Antibody mutations against a bacterial inorganic diphosphatase

The target is an inorganic diphosphatase from bacteria, an enzyme that splits pyrophosphate into two phosphates. The binder is an antibody Fv, a heavy and a light variable domain. Residues are numbered sequentially along each chain shown, so the numbers may differ from standard antibody schemes.

Target sequence: MKKNKKDSVDVVIETPKDCRNKYAWDEKEKVFRLKKILPLGSVFPFDFGFVPGTKGGDGDPLDVLVIMDEPAFPGCVLECRIVGVLKARQTERDKKTETNDRLIGVSVLSELYSDIEDINALSENILRQIEQFFVSYNQLAGKKFEPQGWAGAEEARKLIATART

Starting binder, heavy and light chains: VH: QVQLQQSGPELVKPGASVKMSCKASGYDITIGYIGWVKQRTGQGLEWIGEIRADYDTTYYNEKFKDKATLTADKSSNTAYMQLSSLTSEDSAVYFCARRGLLAWSPFDYWGQGTTVTVSS VL: DIELTQSPASLSASVGETVTITCRASGNINGNLAWYQQKQGKSPQLLVYKASNLEDGVPSRFSGSGSGTQYSLKINSLQPEDFGSYYCQHRDDNSLVTFGGGTKLEIK

The site combines three kinds of surface. Helices supply Ile119, Asn120, Glu124, Leu127, Arg128, Glu131, Gln132, Val135, Glu155 and Lys158. Strands supply Lys87, Arg89, Glu146, Pro147, Gln148, Gly149, Trp150 and Ala151, and loops add Asp118 and Gly152. It is therefore a mixed patch, with greasy spots, acidic and basic side chains, and exposed backbone.

In the starting model the heavy chain makes the main contacts. Its second loop (CDR-H2) lies over Glu131, Gln132, Val135 and Pro147, while its third (CDR-H3) reaches Ile119, Leu127, Trp150 and Gly152. Structures and mutation effects alike are computed here, not measured, and either may be mistaken. Each mutant is built on the parent, meaning the best design so far, and replaces it only if it comes out ahead.

1. What happens with aspartate in place of Arg52 in heavy CDR-H2, where the arginine forms a salt bridge with the target's Glu131? The mutant is predicted to destabilize the complex, and the parent stays. The model gives no placement of the mutant firm enough to read new contacts from. The likely reason is charge: an acid replaces a base opposite an acidic residue, so attraction would give way to repulsion.

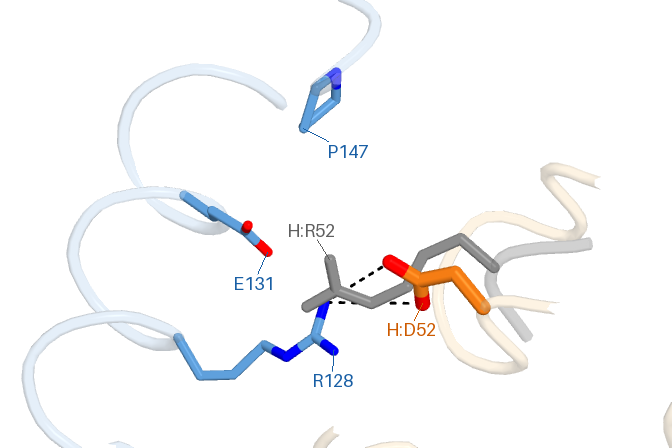
Close-up of aspartate in place of heavy Arg52, with the old side chain gray, the new one orange, and the target's Arg128, Glu131 and Pro147 blue. Dashes in these pictures mark polar contacts in a single prediction; some don't hold up in repeat predictions, and the text doesn't count them.

2. Heavy Leu101, in CDR-H3, packs against the target's Leu127 and shares a backbone-to-backbone hydrogen bond with Trp150. Can valine in place of Leu101 do the same work? It comes out behind in the prediction, so the parent is unchanged. The mutant's contacts cannot be read with confidence. Valine is also greasy but smaller, so it probably covers less of the nonpolar surface around Leu127.

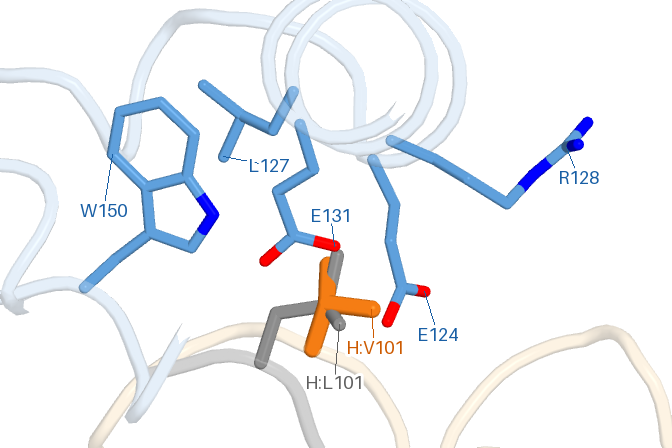
Close-up of valine in place of heavy Leu101, with the target's Glu124, Leu127, Arg128, Glu131 and Trp150.

3. Consider a double mutant: glutamate in place of heavy Tyr55, and aspartate in place of light Asn94. Tyr55 lies across Glu131, Gln132, Val135 and Pro147; Asn94, in CDR-L3, has no steady contact with the target. Does the pair help? It is predicted to destabilize the complex, and neither mutation is kept. No reliable new contacts emerge, and the two effects cannot be separated here. One plausible factor is the loss of the broad tyrosine ring from a partly nonpolar patch.

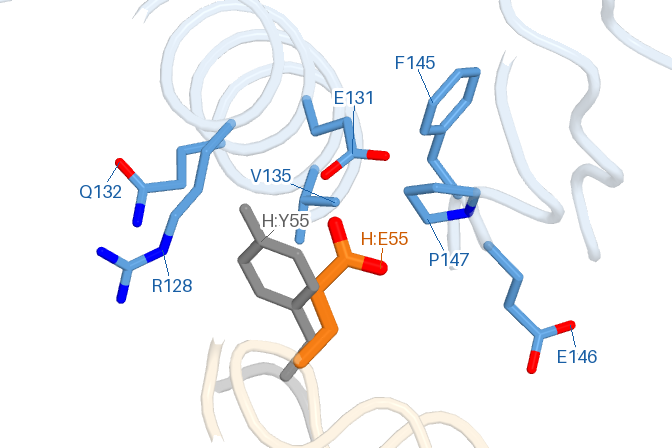
Close-up of glutamate in place of heavy Tyr55, laid onto the earlier design's pose, with the target's Arg128, Glu131, Gln132, Val135, Phe145, Glu146 and Pro147.

4. Next door, heavy Asp54 only grazes the target's Gln132. Would tyrosine in place of Asp54 make more of the position? The mutant comes out behind in the prediction, and the parent stands. Its pose is too uncertain to show what the new ring touches. Perhaps a small acidic side chain simply suits this spot beside a polar glutamine better than a bulky aromatic one.

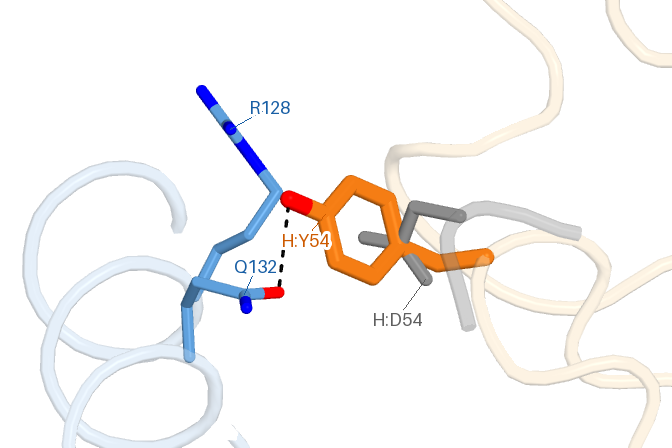
Close-up of tyrosine in place of heavy Asp54, with the target's Arg128 and Gln132.

5. Return to heavy Tyr55, still packed over Glu131, Gln132, Val135 and Pro147. With the acidic Glu131 so near, is lysine in place of Tyr55 a good exchange? This mutation too is predicted to destabilize the complex, and it is dropped. Again no trustworthy new contacts can be named. Since a positive charge does no better than the parent's tyrosine, the aromatic surface probably matters more here than a charge that could pair with Glu131.

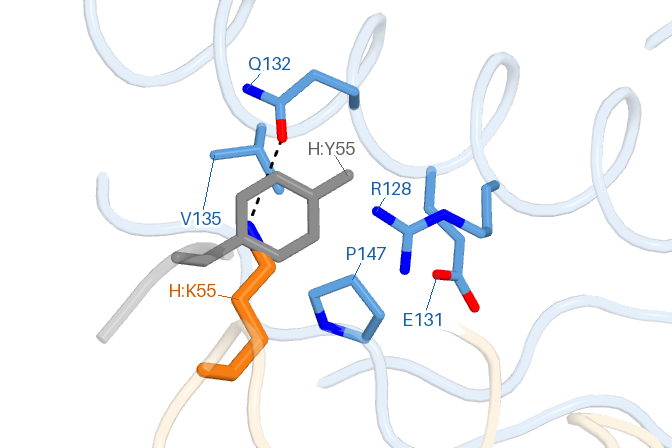
Close-up of lysine in place of heavy Tyr55, with the target's Arg128, Glu131, Gln132, Val135 and Pro147.

6. Heavy Tyr59 uses its side chain to hydrogen-bond the backbone of Pro147 and also packs on Gln148. What does phenylalanine in place of Tyr59, which removes only the hydroxyl, do? It comes out ahead in the prediction and becomes the parent. Phe59 keeps the packing on Gln148 but loses the hydrogen bond, and heavy Tyr55 no longer packs on Gln132. These contacts do not explain the gain.

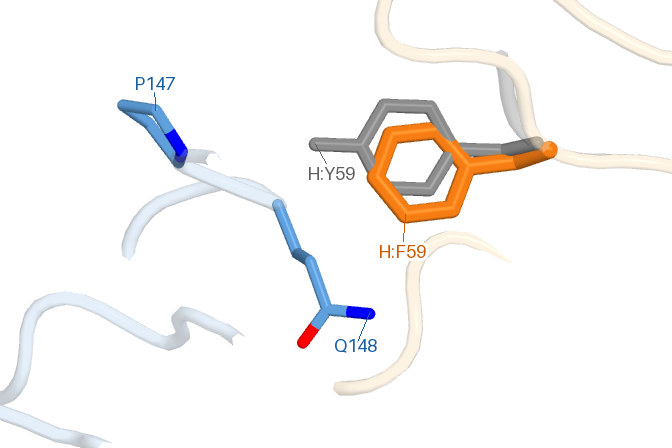
Close-up of phenylalanine in place of heavy Tyr59, the old binder laid onto the new pose, with the target's Pro147 and Gln148.

7. Heavy Ala103, in the middle of CDR-H3, touches the target only through a backbone-to-backbone hydrogen bond with Trp150. What might aspartate in place of Ala103 add? The mutant is predicted to stabilize the complex by a wide margin, and it becomes the parent. Asp103 keeps the backbone bond, forms a salt bridge with Lys87, and uses its side chain to pack on Trp150 and hydrogen-bond that residue's backbone. Pairing an acid with the basic Lys87 is the likeliest source of the gain.

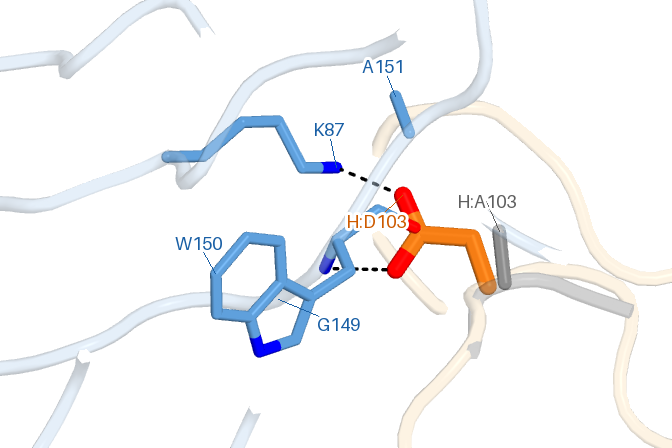
Close-up of aspartate in place of heavy Ala103, with the target's Lys87, Gly149, Trp150 and Ala151.

8. Light Asn32, in CDR-L1, makes no steady contact with the target. Does tyrosine in place of Asn32 give the light chain a foothold? The prediction puts mutant and parent about level, so the parent is retained. The new ring merely brushes Glu155, which probably leaves it too little contact to matter.

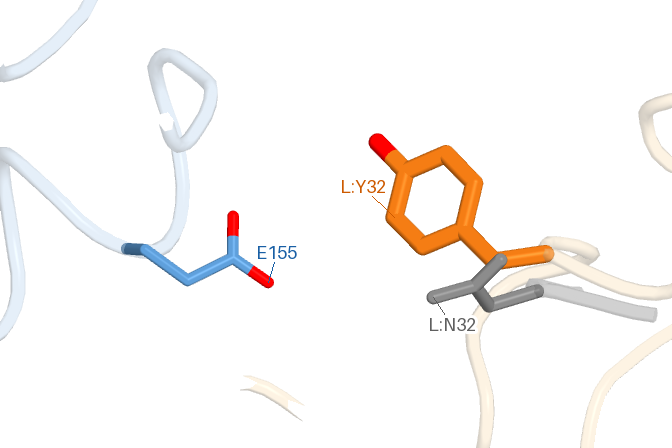
Close-up of tyrosine in place of light Asn32, with the target's Glu155.

9. Heavy Arg52 still holds its salt bridge with Glu131. What if the charge is removed rather than reversed, with serine in place of Arg52? The mutant comes out behind in the prediction, and the arginine stays. Ser52 has no steady contact with the target, although heavy Tyr55 gains a hydrogen bond to Glu131. The small, uncharged serine cannot replace the salt bridge, and that loss probably outweighs the new bond.

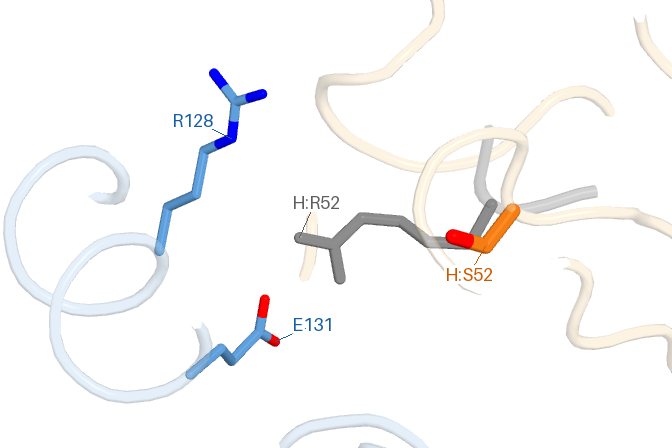
Close-up of serine in place of heavy Arg52, with the target's Arg128 and Glu131.

10. Two light-chain mutations come together: asparagine in place of Gly31 and lysine in place of Asp92. Neither old residue steadily touches the target. Can the pair matter? It is predicted to stabilize the complex, and both mutations enter the parent. The new residues make no steady contacts either. Nearby, heavy Leu102 now packs on Trp150, and the side chain of light Asn94 hydrogen-bonds the backbone of Gln148. Light Asp93 loses its backbone hydrogen bond to Lys87 but also no longer sits close to the like-charged Glu155. The contacts do not show which mutation helps, or how.

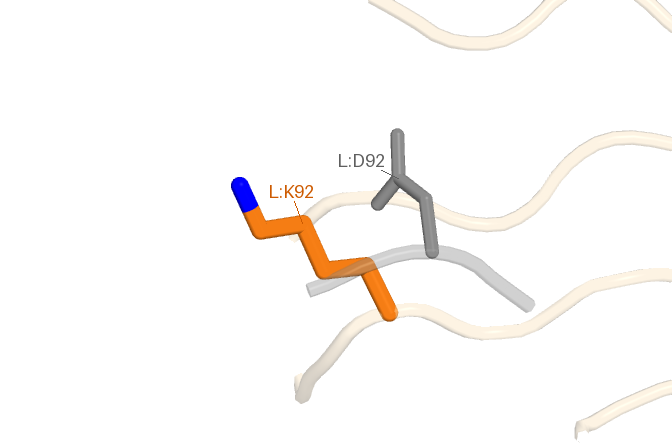
Close-up of lysine in place of light Asp92, with no target residue close enough to be drawn.

11. Light Asp93 now does little more than graze Lys87. Would tryptophan in place of Asp93, with its large ring, grip better? The mutant comes out far behind in the prediction, and the parent remains. Trp93 does pack on Lys87, Ala151 and Glu155. Yet heavy Asp103 loses both its salt bridge with Lys87 and its side-chain hydrogen bond to the backbone of Trp150, gaining only packing on Ala151, while heavy Trp104 leaves Ile119. The bulky ring probably gains its contacts at the expense of better ones.

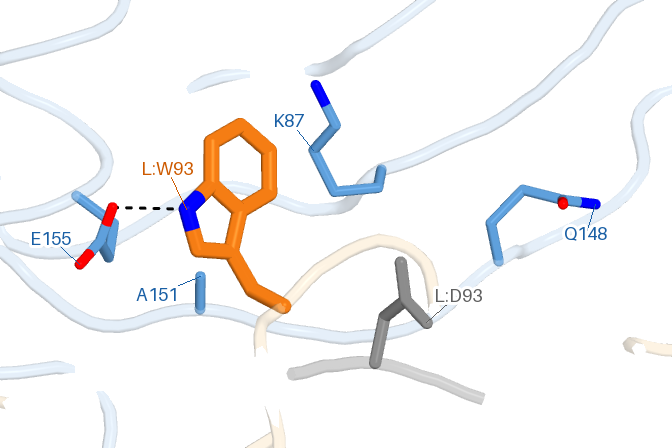
Close-up of tryptophan in place of light Asp93, with the target's Lys87, Gln148, Ala151 and Glu155.

12. Heavy Leu102 packs on the target's Asn120 and Trp150. Can asparagine in place of Leu102, similar in size but polar, serve instead? It is predicted to destabilize the complex strongly, and leucine is kept. Asn102 only skims Ile119, Asn120, Glu124, Leu127 and Trp150, and neighboring Asp103 loses its side-chain hydrogen bond to the backbone of Trp150. A polar side chain is probably a poor match for the greasy part of this surface.

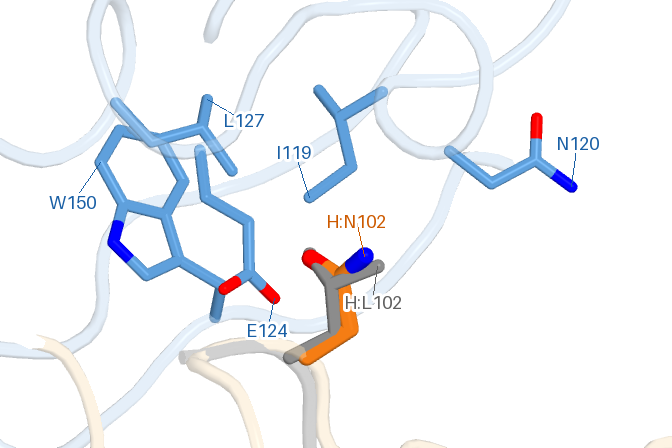
Close-up of asparagine in place of heavy Leu102, with the target's Ile119, Asn120, Glu124, Leu127 and Trp150.

13. Now a heavy-chain pair: aspartate in place of Thr58, which has no steady contact, and tyrosine in place of Phe59, which brushes Pro147 and Gln148. Is it worth restoring the hydroxyl at 59 in this company? The mutant comes out ahead in the prediction and becomes the parent. Tyr59 packs on Pro147 and its side chain hydrogen-bonds that residue's backbone, while Asp58 touches nothing steadily. On the light chain, Lys92 gains a backbone hydrogen bond to Lys87, Asp93 packs on Gln148, and the side chain of Asn94 shifts its hydrogen bond from the backbone of Gln148 to that of Pro147. The recovered polar contact may contribute, but the two mutations cannot be credited separately.

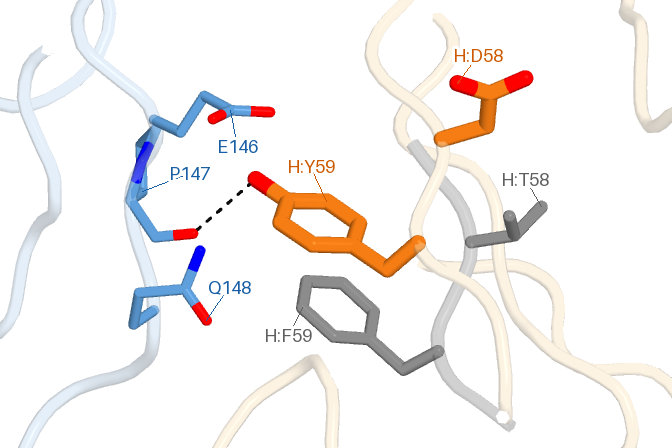
Close-up of tyrosine in place of heavy Phe59 and aspartate in place of heavy Thr58, with the target's Glu146, Pro147 and Gln148.

14. Light Asn28, in CDR-L1, just reaches the target's Lys158. What follows from lysine in place of Asn28? The mutant is predicted to be neither better nor worse to any clear degree, so the parent is kept. Lys28 has no steady contact with the target. Two positive side chains have no reason to attract each other, and little was at stake in the original contact.

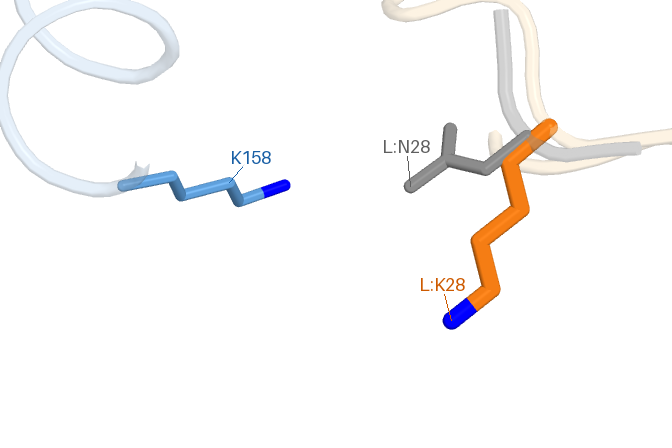
Close-up of lysine in place of light Asn28, with the target's Lys158.

15. Light Ser95, in CDR-L3, hydrogen-bonds the target's Gln148. Can methionine in place of Ser95 make up for that with a longer, greasier side chain? It comes out far behind in the prediction, and serine stays. Met95 finds no steady contact. Elsewhere heavy Asp54 loses its hydrogen bond to Gln132, and heavy Tyr55 loses its bond to Glu131 and its packing on Gln132. Packing of heavy Ile31 on Arg128 and a side-chain hydrogen bond from light Asn94 to the backbone of Gln148 do not make up the difference. Methionine cannot replace serine's polar contact, which probably accounts for part of the loss.

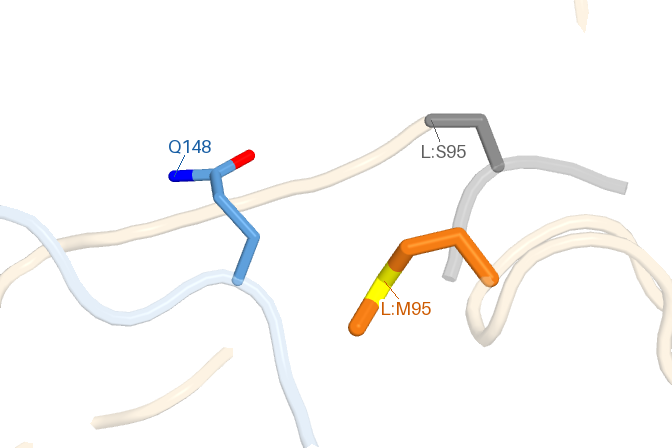
Close-up of methionine in place of light Ser95, the old binder laid onto the new pose, with the target's Gln148.

The best design is therefore the parent left by the thirteenth mutant, predicted to be far better than the start. It differs from the start at four positions: heavy Asp58 and Asp103, and light Asn31 and Lys92. Heavy position 59 is tyrosine again.

Final binder, heavy and light chains: VH: QVQLQQSGPELVKPGASVKMSCKASGYDITIGYIGWVKQRTGQGLEWIGEIRADYDTDYYNEKFKDKATLTADKSSNTAYMQLSSLTSEDSAVYFCARRGLLDWSPFDYWGQGTTVTVSS VL: DIELTQSPASLSASVGETVTITCRASGNINNNLAWYQQKQGKSPQLLVYKASNLEDGVPSRFSGSGSGTQYSLKINSLQPEDFGSYYCQHRKDNSLVTFGGGTKLEIK

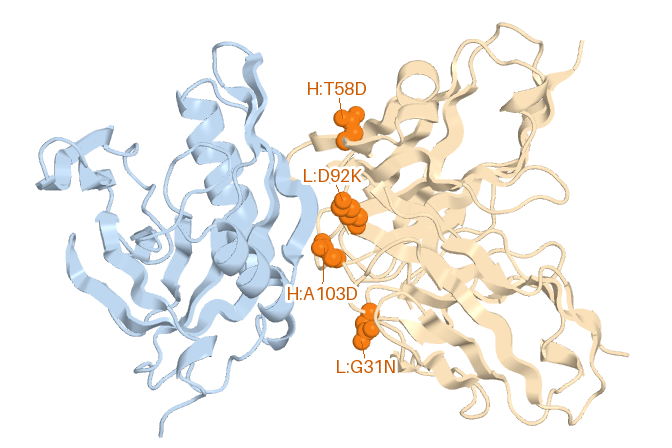
The whole final complex, with the target pale blue, the binder pale orange, and the side chains that differ from the start shown as orange spheres.

What does this target want from a binder? The predictions favor a heavy chain that matches each part of the mixed patch. Position 52 calls for a positive side chain facing Glu131, since both an acid and a small neutral residue come out behind. Position 55 calls for tyrosine's aromatic surface over Gln132, Val135 and Pro147, since neither charge tried there serves. At 54, the small acidic aspartate is favored over a bulky ring. In CDR-H3, leucine suits 101 and 102, beside Leu127 and Trp150, and aspartate at 103, paired with Lys87, brings the clearest gain.

Position 59 accepts either aromatic residue: phenylalanine comes out ahead at first, and tyrosine returns successfully only alongside Asp58, so the value of its hydroxyl stays open. On the light chain, Ser95 should keep its polar contact with Gln148, and 93 should stay small enough not to disturb Asp103. Asn31 and Lys92 are favored as a pair, without a clear reason, while changes at 28 and 32 matter little. The things to avoid are acids facing Glu131, polar groups in place of the CDR-H3 leucines, and large side chains that gain contacts by breaking the Asp103 network.